# Side-chain swaps in a minibinder against a bacterial YHS domain protein

The target is a bacterial YHS domain protein: MSVSLSRRQILLGAAALSVLPNVALAKDAIFTARRGRLPVGDHFAIRGYDPVAYFDGAAMAGDDAITAEWNGVLWSFSSEANRARFIAEPEAFAPQYGGYCAWAVAQGYTAPIDPEAWRVVDNRLYLNANRSVQQRWEADIPGFIARANENWPGVLN

The starting minibinder is: DHEEFAREVSEEDLQFLKKYLLELAQENGIDIAKVVDKMTTKEVLEHFRLYFGPTNEEIREIIAEA

A model of the two together, with the target as the first chain:
């Protein structure tokens, strides 16, 4: 985040983009990423965290050996029991808004998440970009959920 | 005071901050391209603070380097 650009460099970059054809592609319905910051390994929903463990009150990284494919993406679990629970009822455990940042969807855009910035509300899992965004979201949970519901899934286009 | 600092940001500085925020957001997978032009000064500053962590003083320094 220490990258600094002059105003002239930013303006020239924006002008260059304006001459290219605008090809709009829909975003993936489920956010996936590798577990760590290294550009290796498989992409997982929730950056490889167990979606079921949140409903037991914990953010837990999954095990690479305990996985399932659902909705075209990989999911990882901290136990075989949690994998079985997910497979039996995946929509009960899958995060809302495809696992994108709930606060961002309420604002009309998509953003990645931190698996540690989470909350279960009315038996639904919500994820946010980081702890600061989580705190902002928690200031008006019903309002941000209502706004995000209006924008989802349209923000993907 | 966040509201007071928002009043310190000129229209020219706001346009610079929007472009800088968009660049940082794109680098981090945060897709604000469709909404950034419509953001108010307060929204732009909030986005910097929530995602990138700068204080008002740091934002002031970013503006000064432009």
């Amino acid at each position: 985040m220490s990258v600094s650009l002059s105003r002239r460099q930013i303006l020239l970059g924006a002008a260059a983009l304006s001459v290219l054809p605008n090809v709009a592609l829909a975003k993936d319905a489920i956010f996936t990423a590798r577990r760590g910051r290294l550009p290796v390994g498989d992409h997982f929903a929730i950056r490889g965290y167990d979606p079921v463990a949140y409903f037991d009150g914990a953010a837990m990284a999954g095990d690479d050996a305990i996985t399932a494919e659902w909705n075209g993406v990989l999911w990882s679990f901290s136990s075989e029991a949690n994998r079985a629970r997910f497979i039996a009822e995946p929509e009960a455990f899958a995060p809302q808004y495809g696992g994108y940042c709930a606060w961002a969807v309420a604002q009309g855009y998509t953003a990645p998440i931190d698996p540690e910035a989470w909350r279960v509300v009315d038996n639904r899992l919500y994820l946010n970009a980081n702890r600061s965004v989580q705190q902002r979201w928690e200031a008006d949970i019903p309002g941000f959920i209502a706004r995000a519901n209006e924008n989802w899934p349209g923000v993907l286009n | 005071d966040h509201e007071e600092f928002a009043r310190e940001v000129s229209e020219e500085d706001l346009q610079f901050l929007k472009k800088y925020l968009l660049e940082l957001a794109q680098e981090n997978g945060i897709d604000i391209a469709k909404v950034v032009d419509k953001m108010t000064t307060k929204e732009v500053l909030e986005h910097f603070r929530l995602y990138f962590g700068p204080t008002n003083e740091e934002i002031r320094e970013i503006i000064a380097e432009a």

Every structure and every change in binding described here is a computed prediction, not a measurement.

## Ile30 to Leu

Problem: How does swapping the binder's Ile30 to Leu affect its affinity for the target?

Solution: Predicted affinity decreases sharply. Ile30, in a loop, rests against the target's Tyr109 and Ala111, whereas the Leu variant has no reliable docked position. Both side chains are hydrophobic and equal in size, so the fit probably depends on where they branch. The starting design remains the current lead.

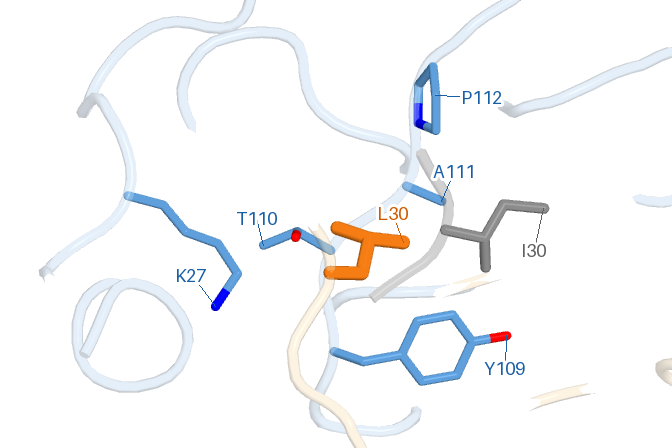
Ile30 to Leu, overlaid on the earlier pose near target Tyr109 and Ala111, with the old side chain gray, the new one orange and target residues blue. Only one of the repeated predictions is pictured each time, with dashes for its possible hydrogen bonds; the text counts only contacts that most of the models share.

## Glu23 to Asn and His47 to Gln

Problem: What is the binding consequence of Glu23 to Asn together with His47 to Gln?

Solution: Predicted binding is greatly reduced, and the complex becomes uncertain. Glu23, in the second helix, has no lasting target contact. His47, in the third, lies against the target's Trp103 and Tyr109 and hydrogen-bonds to the latter. Gln can hydrogen-bond but offers no flat ring, a plausible cost, although neither swap is isolated.

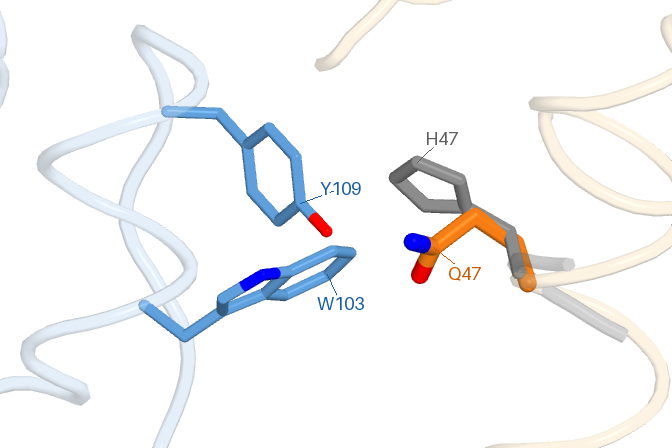
His47 to Gln, overlaid on the earlier pose beside target Trp103 and Tyr109.

## Pro54 to Phe

Problem: Which direction does binding move with Pro54 to Phe?

Solution: Steeply downward, in the prediction. Pro54 sits in a loop with no steady hold on the target, and the variant cannot be placed with confidence. No lost contact accounts for this, and the starting design stays.

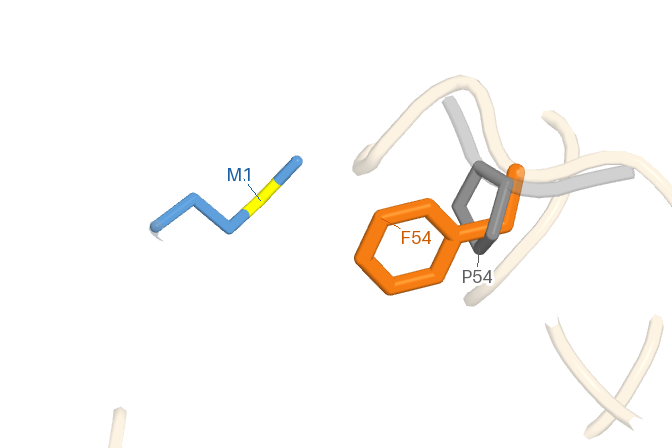
Pro54 to Phe, overlaid on the earlier pose near target Met1.

## Asp31 to Ala and Leu50 to Glu

Problem: What do Asp31 to Ala and Leu50 to Glu do to affinity?

Solution: Computed affinity falls heavily, leaving no dependable pose. The loop residue Asp31 forms a salt bridge with the target's Lys27 and a backbone hydrogen bond with its Thr110. Leu50, in the third helix, nestles among target Trp103, Ser132, Val133 and Arg136. Ala cannot make the salt bridge, and Glu brings charge to a largely nonpolar contact. Either could be responsible.

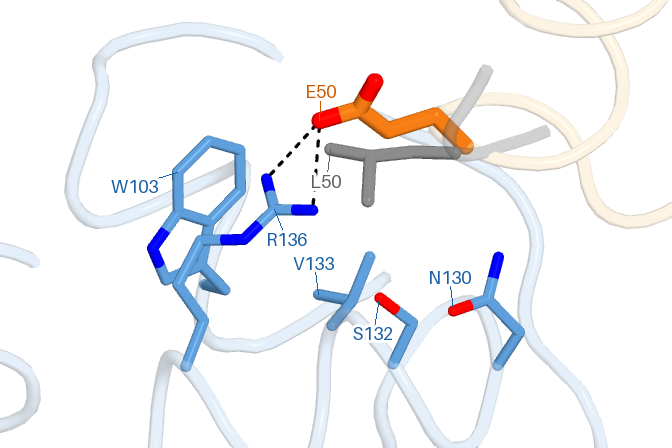
Leu50 to Glu among target Trp103, Asn130, Ser132, Val133 and Arg136.

## Leu50 to Met

Problem: How would you summarise the binding of the Leu50 to Met variant?

Solution: Predicted binding is much reduced, with no trustworthy arrangement of the complex. Met is still hydrophobic, but it is longer, unbranched and more flexible. The site beside the target's Trp103 and Val133 therefore seems to select for Leu's shape. Leu50 stays.

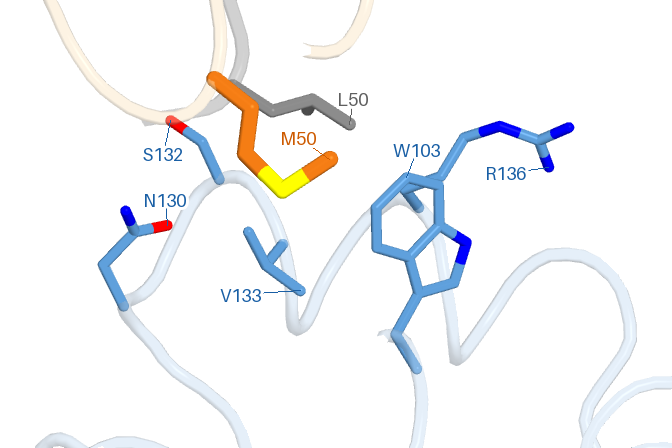
Leu50 to Met, overlaid on the earlier pose near target Trp103, Val133 and Arg136.

## Glu23 to Val and Pro54 to Phe

Problem: Which way does binding go with Glu23 to Val plus Pro54 to Phe?

Solution: Strongly upward, as modelled, and this variant becomes the current lead. The new contacts are too modest to explain so large a gain. Val23 has no steady partner, Phe54 just grazes the target's Val3, and the binder's Glu46 now leans on target Arg136.

Since Phe54 alone does badly, Val23 makes the difference, though it may need Phe54 alongside it. Perhaps it helps to remove a charge near the target's nonpolar Leu5, Ala14 and Leu17. Both swaps carry forward.

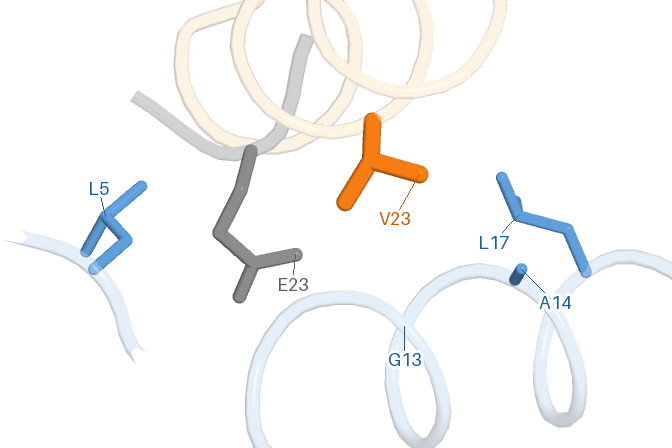
Glu23 to Val near target Leu5, Gly13, Ala14 and Leu17.

## His2 to Asp

Problem: How does affinity respond to His2 to Asp?

Solution: Predicted affinity decreases greatly, so His2 is kept. Neither residue engages the target from this position in the first helix, and the contacts offer no explanation.

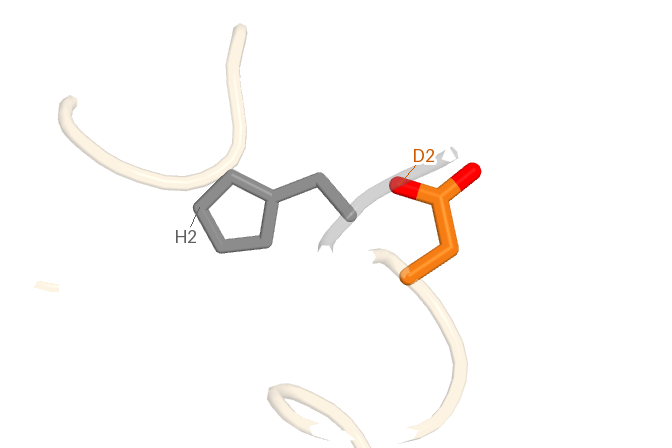
His2 to Asp, with no target residue close enough to draw.

## Glu61 to Met

Problem: What does Glu61 to Met mean for binding?

Solution: Predicted binding is essentially unaltered, and the current lead stands. Neither side chain maintains a target contact from the fourth helix. Elsewhere, the binder's Phe16 slips off target Ile10 at no evident cost.

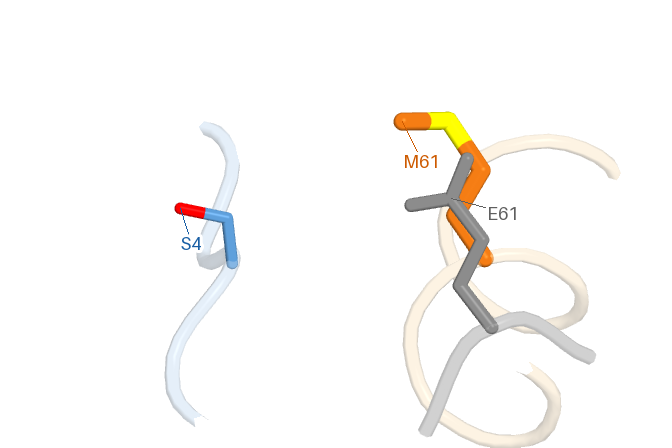
Glu61 to Met near target Ser4.

## Gln26 to Glu

Problem: In which direction does Gln26 to Glu shift binding?

Solution: Far downward, by prediction, and the docking is no longer reliable. Gln26, in the second helix, lies against the target's Leu17. Glu has almost the same shape, so the likely trouble is a negative charge beside a hydrophobic surface. Gln26 stays.

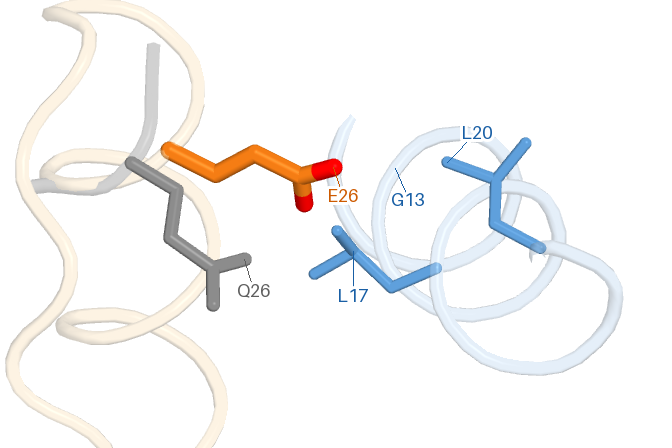
Gln26 to Glu, overlaid on the earlier pose near target Gly13, Leu17 and Leu20.

## Tyr20 to Phe and Tyr51 to Met

Problem: What effect do Tyr20 to Phe and Tyr51 to Met have on affinity?

Solution: Modelled affinity decreases, and neither swap is kept. Tyr20, in the second helix, touches the target's Leu5 and Ile10, while Phe20 holds neither. In the third helix, Met51 retains Tyr51's packing against target Trp103, Tyr109, Ala129 and Val133, but lacks its aromatic ring and its hydrogen bond to Tyr109.

Other binder contacts rearrange: Val35 reaches target Gly108, Glu46 shifts its packing from target Arg136 to Trp103, and Phe16 leaves target Ile10. The loss cannot be assigned to either swap alone.

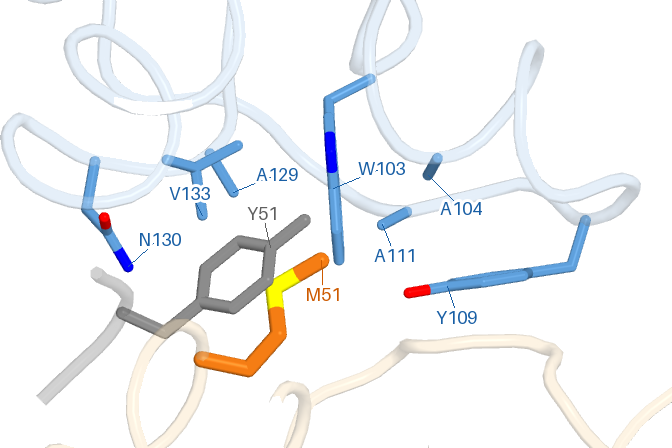
Tyr51 to Met among target Trp103, Tyr109, Ala129 and Val133.

## Tyr20 to Leu and Glu46 to Asp

Problem: What follows for binding from Tyr20 to Leu with Glu46 to Asp?

Solution: Much reduced binding is predicted, so the current lead is unchanged. Like Phe, Leu at position 20 lets go of the target's Leu5 and Ile10. In the third helix, the shorter Asp46 keeps Glu46's salt bridge to target Arg136 but no longer packs against it. The binder's Lys42 also comes close to that arginine, positive beside positive. Any of these changes may contribute.

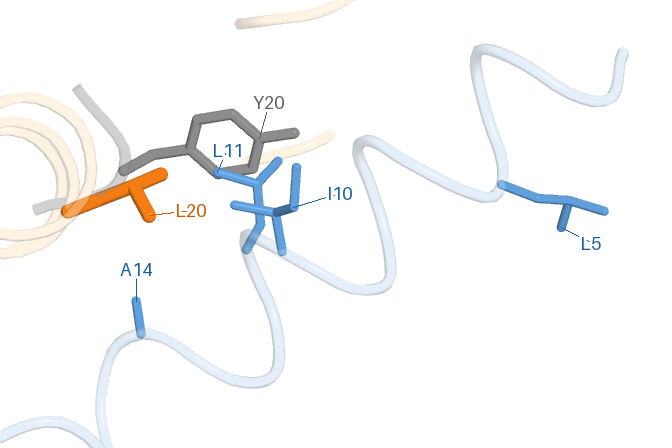
Tyr20 to Leu near target Leu5, Ile10, Leu11 and Ala14.

## Asn28 to Gly and Leu50 to Phe

Problem: Where does binding move with Asn28 to Gly and Leu50 to Phe?

Solution: Sharply downward in the computation, with no convincing pose, and both swaps are dropped. Asn28 only brushes the target's Pro112, but Gly could loosen the second helix. Phe may be too bulky for Leu50's place against target Trp103, Ser132 and Arg136. The two effects cannot be separated here.

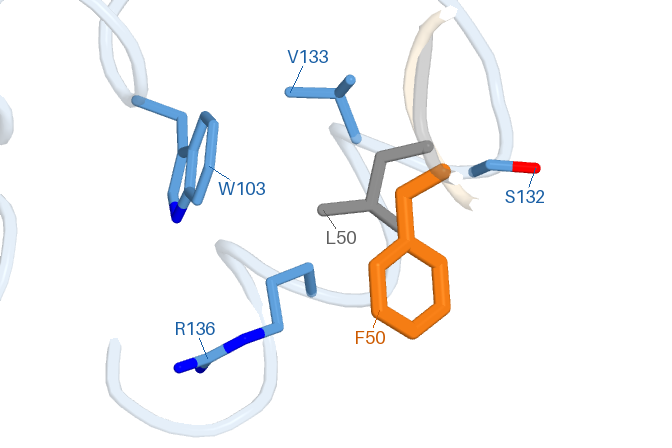
Leu50 to Phe, overlaid on the earlier pose near target Trp103, Ser132, Val133 and Arg136.

## Glu61 to Asn

Problem: How does Glu61 to Asn change affinity?

Solution: Predicted affinity drops steeply, and the binder's placement becomes doubtful. Glu61 has no regular target contact to lose. Glu and the tolerated Met both favor helices, whereas Asn does so poorly, so a weakened fourth helix is one possibility. Glu61 stays.

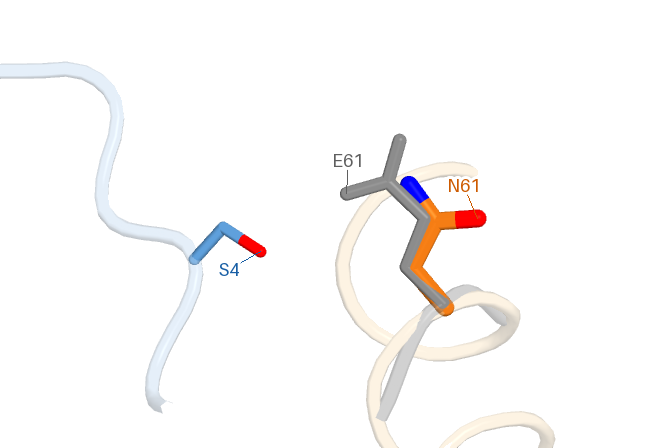
Glu61 to Asn, overlaid on the earlier pose near target Ser4.

## Glu46 to Ala

Problem: What is the consequence of Glu46 to Ala for binding?

Solution: Predicted binding is reduced, and Glu46 is retained. Ala gives up both the salt bridge and the packing against the target's Arg136. This single swap suggests that the pairing is useful, with Glu supplying both charge and reach.

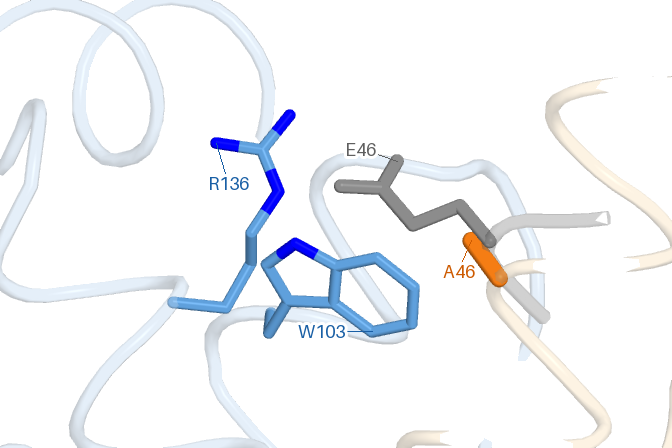
Glu46 to Ala near target Trp103 and Arg136.

## Tyr20 to Asn and Leu50 to Val

Problem: Which direction does binding take with Tyr20 to Asn and Leu50 to Val?

Solution: A long way downward, as predicted, with no secure pose, and the current lead remains. The small, polar Asn is a poor substitute for a ring against the target's Leu5 and Ile10. Val is shorter than Leu and may underfill the site by target Trp103. Both are plausible causes, but neither is tested alone.

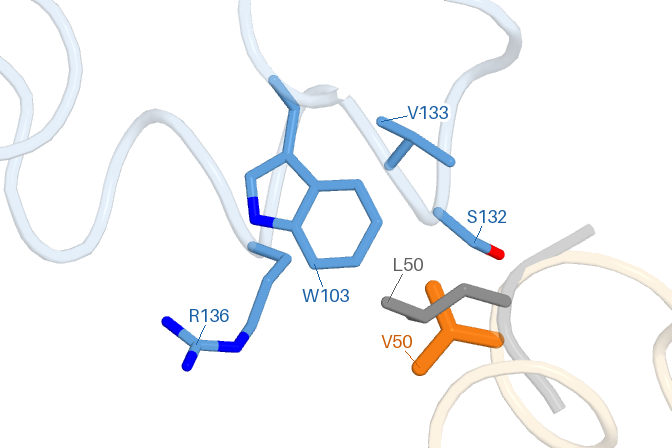
Leu50 to Val, overlaid on the earlier pose near target Trp103, Ser132, Val133 and Arg136.

## Tyr51 to Phe

Problem: What is the effect of Tyr51 to Phe on affinity?

Solution: Predicted affinity increases, and this variant becomes the current lead. Phe gives up the hydrogen bond to the target's Tyr109 but still packs against Trp103, Tyr109, Ala129 and Val133, and adds Ala111. This nonpolar pocket apparently suits the ring better without its hydroxyl.

Elsewhere, the binder's Tyr20 gains a hydrogen bond to the backbone of target Leu5, Val23 meets target Ile10, and Phe54 settles against target Ser2. These may share in the gain.

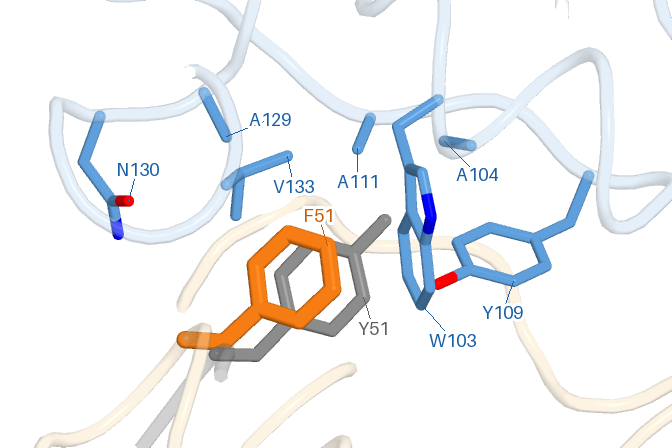
Tyr51 to Phe among target Trp103, Tyr109, Ala111, Ala129 and Val133.

## What this target wants from a binder

The best design overall carries Glu23 to Val, Tyr51 to Phe and Pro54 to Phe. It is predicted to bind far better than the start, through a confidently modelled interface.

Its sequence is: DHEEFAREVSEEDLQFLKKYLLVLAQENGIDIAKVVDKMTTKEVLEHFRLFFGFTNEEIREIIAEA

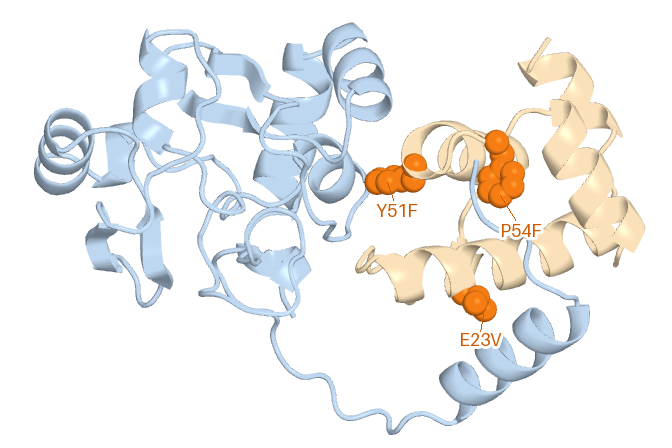
The final complex, with the target pale blue, the binder pale orange and the side chains that differ from the start as orange spheres.

Around the target's Trp103 and Tyr109, the predictions favor closely fitted nonpolar side chains on the binder: Ile at 30, Leu at 50 and Phe at 51, supported by Ile32, Val35 and the ring of His47. Alongside these, they favor keeping Glu46 paired with target Arg136 and, on less direct evidence, Asp31 with target Lys27.

The target's hydrophobic stretch from Leu5 to Leu17 is met by the binder's second helix, including Phe16, Leu22 and Leu24. Here the predictions favor Tyr at 20, a neutral Gln at 26 and a small hydrophobic Val at 23. Phe at 54 is favored only in the company of Val23.

They argue against negative charge beside that stretch, and against treating hydrophobic residues as interchangeable at positions 30 and 50. They also disfavor Asp at 2 and Asn at 61, even though neither position holds the target directly.